# Designing a nanobody against a bacterial ABM superfamily enzyme

The target is a bacterial enzyme of the antibiotic biosynthesis monooxygenase (ABM) superfamily.

Target sequence: MAVIYEVSLSVDRAIEAEYRAWLDEHIRAMRALPGFTSAVLYDVLDPPPPAGQFAICVRYRVLDQAALETYLREHAPRMRAEGERRFAGRFRASRRVLRSIAAH

Starting nanobody, numbered sequentially along the chain: QVQLQESGGGLVQPGGSLRLSCAASGSFIRILDAGWYRQAPGKQREQVATIYLSGSADYADSVKGRFTISRDNAKNTVYLQMNSLKPEDTAVYYCNAFIKLSKYYWVDSWGQGTQVTVSS

Here is the predicted structure of the unmutated complex.
Amino acid sequence: MAVIYEVSLSVDRAIEAEYRAWLDEHIRAMRALPGFTSAVLYDVLDPPPPAGQFAICVRYRVLDQAALETYLREHAPRMRAEGERRFAGRFRASRRVLRSIAAH
Amino acid sequence: QVQLQESGGGLVQPGGSLRLSCAASGSFIRILDAGWYRQAPGKQREQVATIYLSGSADYADSVKGRFTISRDNAKNTVYLQMNSLKPEDTAVYYCNAFIKLSKYYWVDSWGQGTQVTVSS
């Protein structure tokens, strides 16, 4: 069953343009990984982020839970390091996994 | 949120040593990978060392052979042993960790930093 790998980001506004441009390229690299079939990028309208920050969310559709576990084991440290190398201290990230159980 | 607490910074003479510690607060958490970064005045924060769950480590070229990162998983603590310190190592040192809070939830967390000053 497909899963959603959701990445929630809160980012310093001072780097907004640079971060958004980098994130587009990063998402393309993520979509090239085995089992990553699509991605949707969202601005978070509510709740508002802390002052001086903006909030965004990326939802990756992943083929199944096994593909996600392979990603977390084999690719995630490198992909995470790309953002830390460039923007360390200027963003915060959290991640969760969702599975669709119904559509209405 | 998980809190990371750095300690062990201070003033030291060139050639001296310091050991930094980074402890993660919280029950039922697991550090997956972690690292030390540093920021000198007017400069961008840069990677110093990263340690993975396997115990393997990566180092910035400028610190290879002088610094050693290690971890104690039972204490949720990461260490940076800094030997042969040089004036250019002067910076605020920050701990960063990728932390699993549950089967399906992870966070990136940063400490508040600890000052290291290498001066005669």

All structures and binding effects here are computed estimates, and none has been tested by experiment.

## Mutant 1

The binder's Ile29, in CDR1, has no lasting contact with the target, while Phe98, in CDR3, rests against the target's Arg80 and Arg95. How does Ile29Ala with Phe98Ile compare with the starting design, our first baseline?

It ranks worse, and the model cannot place it reliably on the target. Isoleucine offers the arginines less surface than a flat ring does, and alanine might loosen CDR1, but the two effects cannot be separated.

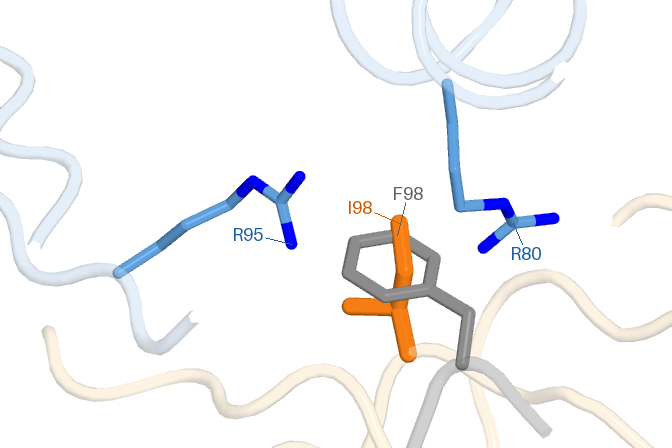
Phe98Ile beside the target's Arg80 and Arg95, with the old side chain in gray, the new one in orange and target residues in blue. Only one of the repeated predictions is pictured each time, with dashes for its possible hydrogen bonds; the discussion ignores those that don't recur across predictions.

## Mutant 2

In CDR3, Tyr104 hydrogen-bonds to the target's Gln65 and meets Val97 through both packing and a backbone hydrogen bond. Tyr105 lies against the target's Ser94, Arg95 and Arg96. What follows from Tyr104Trp with Tyr105Asp?

The pair is predicted to impair binding, and no dependable pose emerges. Tryptophan lacks tyrosine's hydroxyl, and aspartate gives up a broad ring. Any attraction to the nearby arginines is apparently too little to compensate.

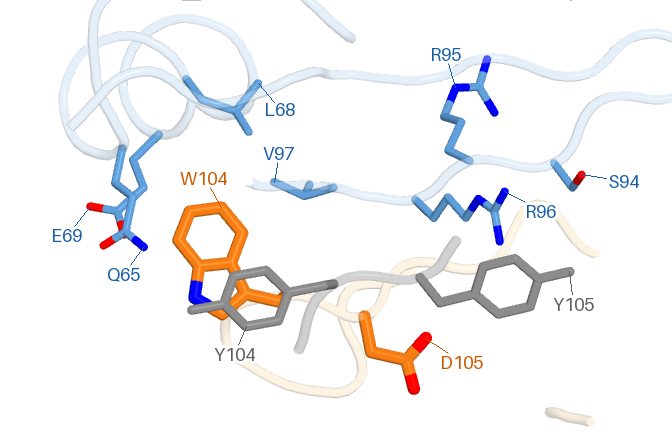
Tyr104Trp and Tyr105Asp near the target's Gln65, Glu69 and Ser94 through Val97.

## Mutant 3

Asp108, in CDR3, forms salt bridges with the target's Arg80 and Arg95 and a backbone hydrogen bond with Ala93, but also sits near the like-charged Glu84. What happens when Asp108Lys accompanies Tyr105His, which shrinks the ring lying on target residues 94–96?

The mutant ranks lower than the baseline, and its position on the target is uncertain. Lysine could suit Glu84, but it brings a positive charge toward two arginines, a plausible cost. The histidine may also contribute.

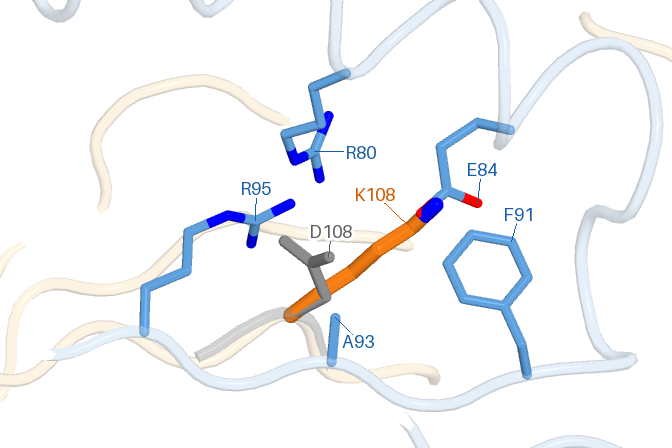
Asp108Lys, laid onto the baseline's pose, near the target's Arg80, Glu84, Ala93 and Arg95.

## Mutant 4

Ile29Ala trims a CDR1 residue with no persistent target contact, and Tyr105Arg replaces the ring on the target's Ser94, Arg95 and Arg96. How does this combination fare?

It is inferior by the score and yields no trustworthy pose. A new arginine may be repelled by the target's own. However, Ile29Ala has only been tried alongside other edits, so it cannot be assumed harmless.

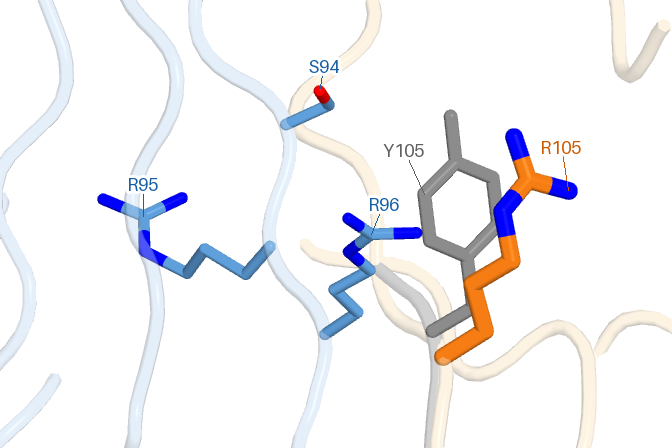
Tyr105Arg beside the target's Ser94, Arg95 and Arg96.

## Mutant 5

Trp106, in CDR3, covers the target's Leu72, Arg95 and Val97 and bonds to the backbone of Arg95. Asp108 pairs with the target's Arg80 and Arg95. What is the effect of Trp106Met with Asp108Met?

The edits are predicted to be damaging, and the model settles on no clear binding arrangement. Methionine can still make backbone hydrogen bonds, so the likelier losses are tryptophan's wide, rigid surface and aspartate's polar, charged tip.

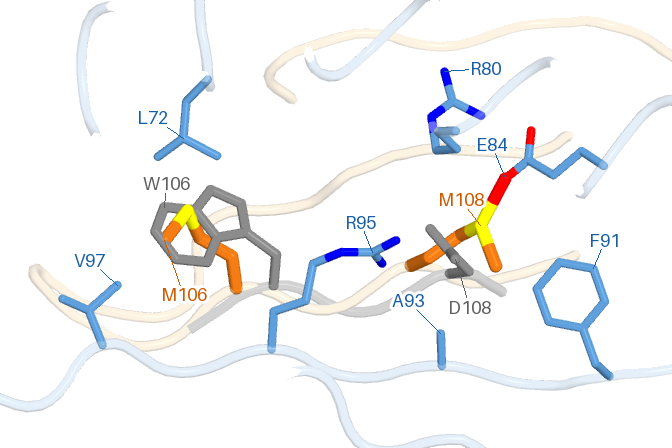
Trp106Met and Asp108Met among the target's Leu72, Arg80, Ala93, Arg95 and Val97.

## Mutant 6

Phe98Leu changes the ring against the target's Arg80 and Arg95, while Lys103Glu reverses the charge of a CDR3 residue with no regular target contact. Where does this mutant rank?

It ranks below the baseline, with no reliable pose. Leucine may fit the arginines less well in this version of the binder, or the charge reversal may disturb the loop. There are no dependable contacts to decide between these explanations.

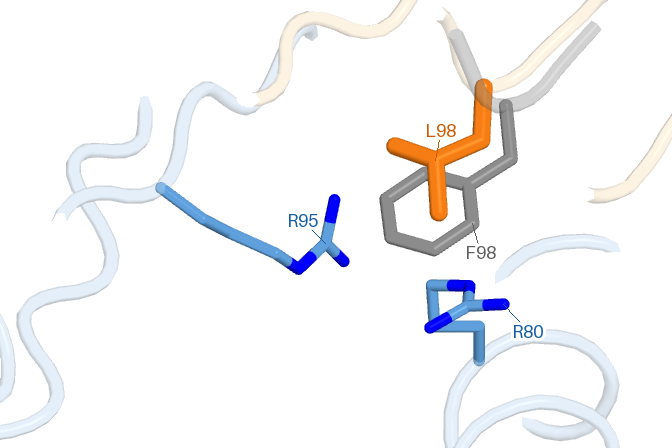
Phe98Leu next to the target's Arg80 and Arg95.

## Mutant 7

Leu53, in CDR2, has no sustained target contact, and Asn96, at the base of CDR3, hydrogen-bonds to the target's Arg80. What comes of Leu53Ser with Asn96Thr?

The mutant ranks better and becomes the baseline. Ser53 makes no lasting contact either, and Thr96 only grazes the target's Glu84. Elsewhere, framework Tyr37 gains a hydrogen bond to Glu84, and both Tyr37 and Gln47 pack against the target's Arg85. The binder's Asp108 stops packing on Arg80 and no longer sits close to Glu84.

A small shift in docking may thus relieve repulsion and engage the framework, though neither edit can be credited alone.

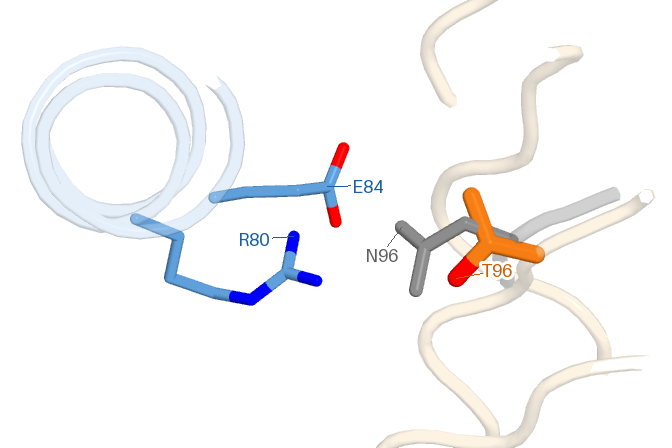
Asn96Thr near the target's Arg80 and Glu84.

## Mutant 8

Neither Ile99 nor Lys100, both in CDR3, keeps up a contact with the target. What do Ile99Leu and Lys100Gln do?

Together they are predicted to improve binding, and both are carried forward. The new residues also stay clear of the target, while framework Gln44 gains a hydrogen bond to the target's Arg90. Removing a positive charge may help against an arginine-rich surface, but local contacts do not explain the gain.

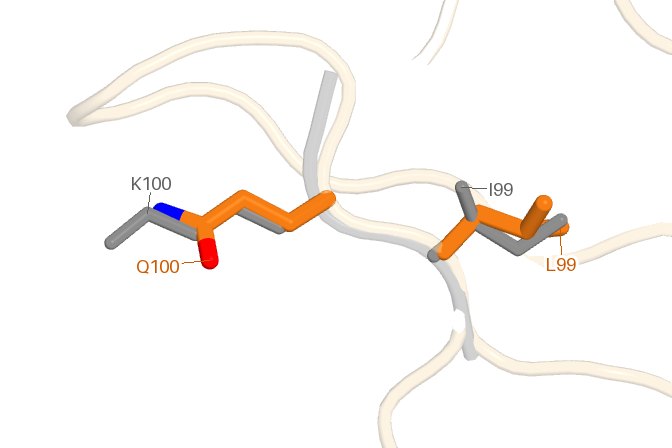
Ile99Leu and Lys100Gln, with no target residue close enough to be drawn.

## Mutant 9

The binder's Thr96 brushes the target's Glu84, and Tyr105 now lies against Ser94 and Arg95. How does the design respond to Thr96Ser with Tyr105Gly?

It ranks far lower, and its docking is unresolved. Serine removes only a methyl group, whereas glycine removes the whole ring and makes the backbone more flexible. That makes Tyr105Gly the stronger suspect, although it is not tested alone.

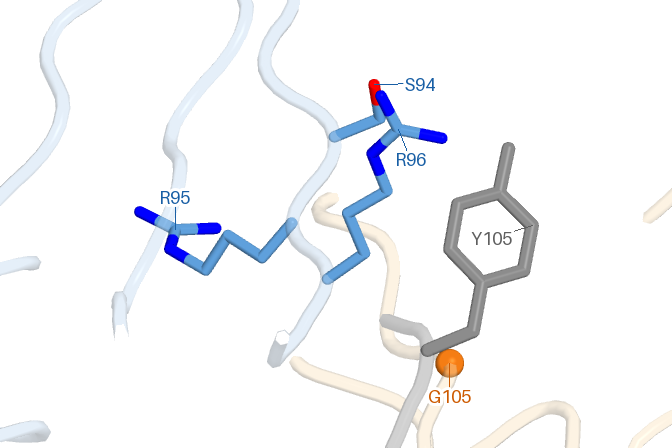
Tyr105Gly beside the target's Ser94, Arg95 and Arg96.

## Mutant 10

Tyr105 rests on the target's Ser94 and Arg95, while Asp108 has a salt bridge to Arg95 and a backbone hydrogen bond to Ala93. What is predicted for Tyr105Glu with Asp108Trp?

A large impairment of binding is predicted, with no convincing pose. Moving the negative charge from position 108 to 105 does not preserve the modeled interface. Glutamate probably packs less well than the ring, and tryptophan may be too bulky for aspartate's place.

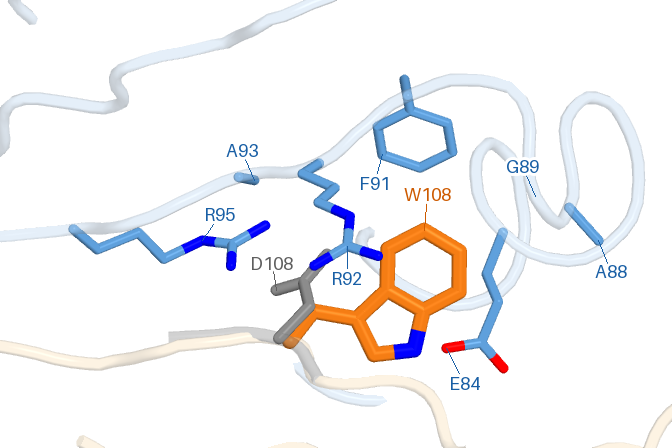
Asp108Trp, laid onto the baseline's pose, near the target's Glu84, Phe91, Arg92, Ala93 and Arg95.

## Mutant 11

Asp33, in CDR1, forms a salt bridge with the target's Arg80, and Phe98 packs against Arg80 and Arg95. How does Asp33Trp with Phe98Trp compare?

It is far inferior by the score, and the model finds no credible placement. Tryptophan can stack on arginine, but two such rings may crowd the space around Arg80, which also loses its charged partner at position 33.

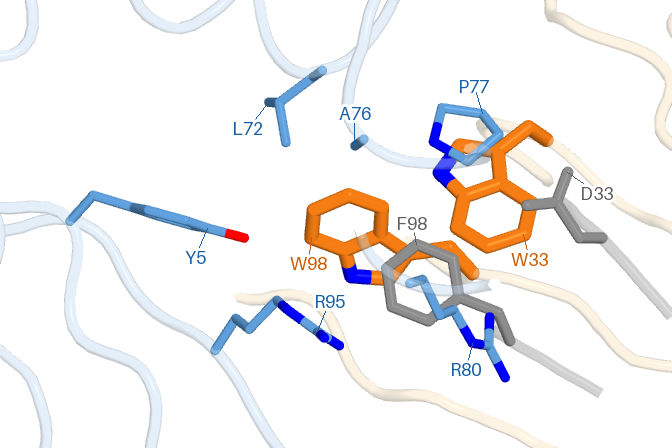
Asp33Trp and Phe98Trp near the target's Tyr5, Leu72, Pro77, Arg80 and Arg95.

## Mutant 12

Phe98 lies against the target's Arg80 and Arg95, and Tyr105 against Ser94 and Arg95. What results from Phe98Ile with Tyr105Phe?

This mutant ranks higher and is the new baseline. Ile98 only skims Arg80 and Arg95, and Phe105 lightly touches Arg95 and Arg96. In CDR2, Thr50 gains a hydrogen bond to the target's Glu84, and Tyr52 packs on Ala81. The binder's Tyr37 trades packing on Glu84 and Arg85 for Gly89, and its Arg45 leaves Ala88.

The smaller side chains may let the binder settle differently against the target's helix. Phe98Ile also appears in the lower-ranked mutant 1, so its effect may depend on the background or on the accompanying edit.

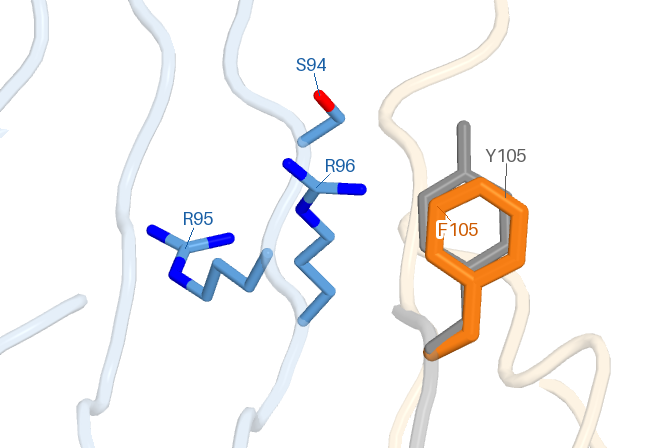
Tyr105Phe beside the target's Ser94, Arg95 and Arg96.

## Mutant 13

Leu32, in CDR1, makes glancing contact with the target's Arg80. Asp108 now packs on the target's Arg92 and Ala93 and hydrogen-bonds to Ala93's backbone through both its side chain and its own backbone. How do Leu32Lys and Asp108Gly fare?

They are predicted to be severely damaging, and the pose becomes unreliable. Lysine may be repelled by Arg80, while glycine loses the side-chain bond and probably loosens the pairing with the target's strand.

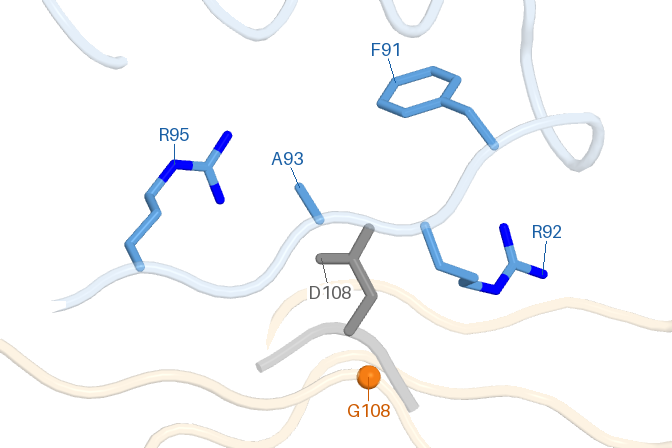
Asp108Gly near the target's Phe91, Arg92, Ala93 and Arg95.

## Mutant 14

Phe105 lightly touches the target's Arg95 and Arg96, and its CDR3 neighbor Val107 sits against Ser94. What does Phe105Gln with Val107Leu do?

The mutant ranks far worse. Gln105 grazes only Arg95, Leu107 just brushes Ala93 and Ser94, and the binder's Ser53 loses a hydrogen bond that it makes to the target's Arg80 in the baseline. Valine and aromatic residues both favor an extended backbone, so these edits may weaken the strand shape of CDR3 as well as its packing.

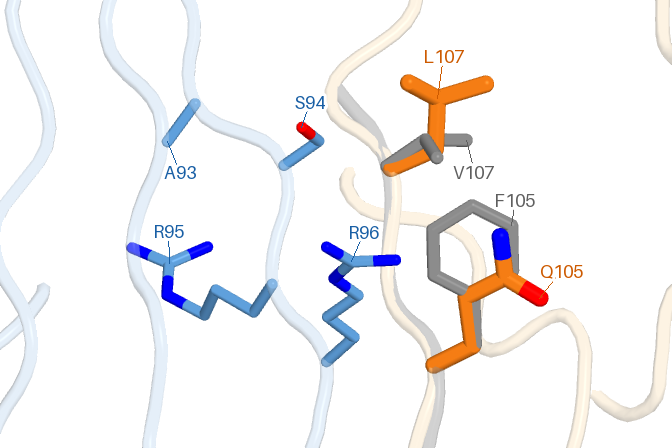
Phe105Gln and Val107Leu along the target's Ala93, Ser94, Arg95 and Arg96.

## Mutant 15

Tyr104 now hydrogen-bonds to the target's Gln65 and Glu69, packs against Glu69, Leu72 and Val97, and pairs with Val97's backbone. Phe105 skims Arg95 and Arg96. What is the outcome of Tyr104Ser with Phe105Leu?

Binding is predicted to be greatly impaired. Ser104 retains only the contacts with Val97, Leu105 touches the same arginines lightly, and the binder's Thr50 loses its bond to Glu84. Serine has a hydroxyl but seems too short to reach the target's helix at Gln65 and Glu69, which is the likeliest cost.

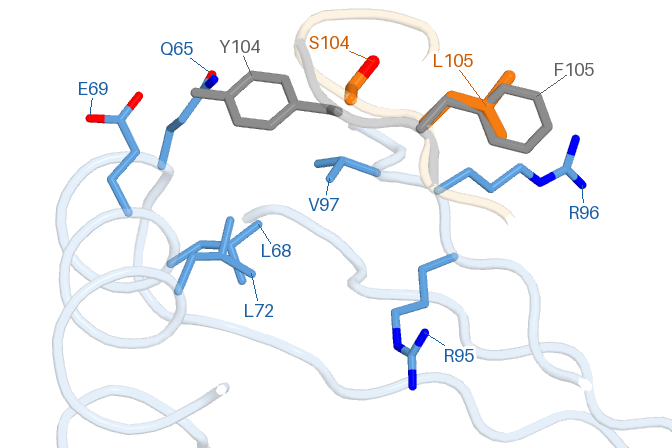
Tyr104Ser and Phe105Leu near the target's Gln65, Glu69, Leu72, Arg95, Arg96 and Val97.

## Mutant 16

Two binder residues hold the target's Arg80: Asp33 by a salt bridge and Ser53 by a hydrogen bond. How does Asp33Tyr with Ser53Gln rank?

It ranks much lower than the baseline. Tyr33 packs on the target's Ala81 and Glu84, while Gln53 has no lasting contact. The binder's Ile98 now packs against Arg80, but Thr50 loses its bond to Glu84, and Asp108 again sits near that like charge. The added packing appears to be a poor exchange for Arg80's polar partners.

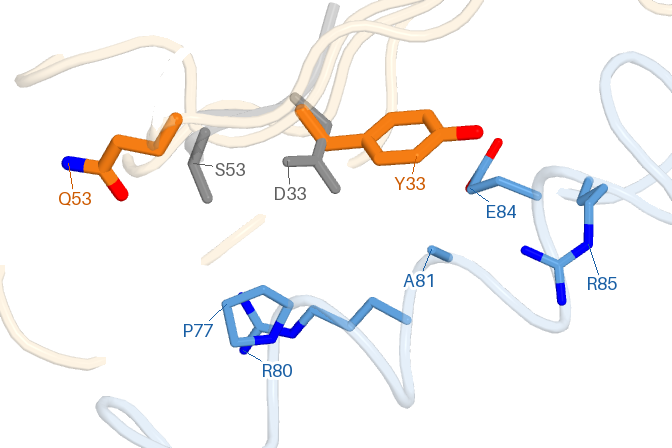
Asp33Tyr and Ser53Gln near the target's Pro77, Arg80, Ala81, Glu84 and Arg85.

## Mutant 17

Asp33Glu lengthens the acid paired with the target's Arg80. Tyr104Thr replaces the ring that touches the target's Gln65, Glu69, Leu72 and Val97. What is their combined effect?

The mutant is far inferior by the score. Glu33 keeps the salt bridge, but Thr104, like serine, holds only Val97. The binder's Ile98 gains packing on Arg80, while Tyr37 leaves Gly89, Tyr52 leaves Ala81, and Thr50 loses its bond to Glu84. Losing tyrosine's reach probably matters again, though the longer acid may also displace the binder.

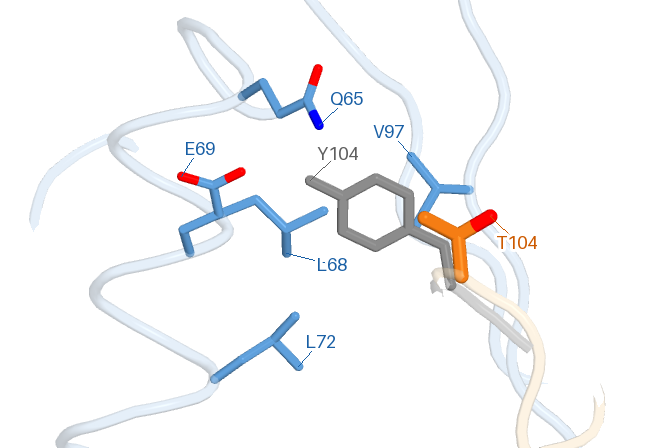
Tyr104Thr near the target's Gln65, Leu68, Glu69, Leu72 and Val97.

## The final design and what the target favors

Mutant 12 is the best overall and ranks far better than the start, with moderate confidence in its predicted interface. It carries Leu53Ser, Asn96Thr, Phe98Ile, Ile99Leu, Lys100Gln and Tyr105Phe.

Final sequence: QVQLQESGGGLVQPGGSLRLSCAASGSFIRILDAGWYRQAPGKQREQVATIYSSGSADYADSVKGRFTISRDNAKNTVYLQMNSLKPEDTAVYYCTAILQLSKYFWVDSWGQGTQVTVSS

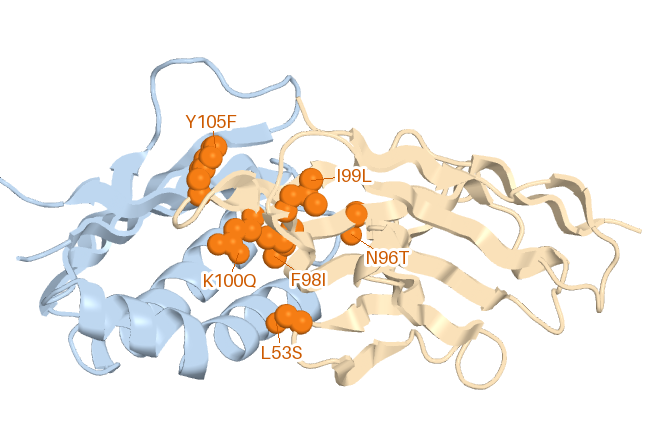
The whole final complex, with the target in pale blue, the binder in pale orange and side chains that differ from the start as orange spheres.

The predictions favor a CDR3 that runs along the target's strand, with backbone hydrogen bonds from binder positions 104, 106 and 108 to Val97, Arg95 and Ala93. Position 104 suits tyrosine, whose length and hydroxyl reach the target's Gln65 and Glu69. Position 106 suits a broad tryptophan over Leu72 and Arg95, 107 a compact valine against Ser94, and 108 a short aspartate that can bond to Ala93's backbone. Position 105 fares best with phenylalanine or tyrosine, even though its final contacts are light.

Along the target's Arg80–Glu84 helix, the models favor small polar partners: Asp33 and Ser53 for Arg80, and Thr50, helped by framework Tyr37, for Glu84. The binder's Tyr52 covers Ala81, while Tyr37, Gln47 and Trp110 together cover Ala88, Gly89 and Arg92. Position 98 need not be aromatic.

The predictions argue against positive charges near the target's arginines, bulky rings at binder positions 33 and 108, short side chains at 104, and glycine in the paired stretch of CDR3. Because every mutant carries two edits, these preferences remain inferences about the individual positions.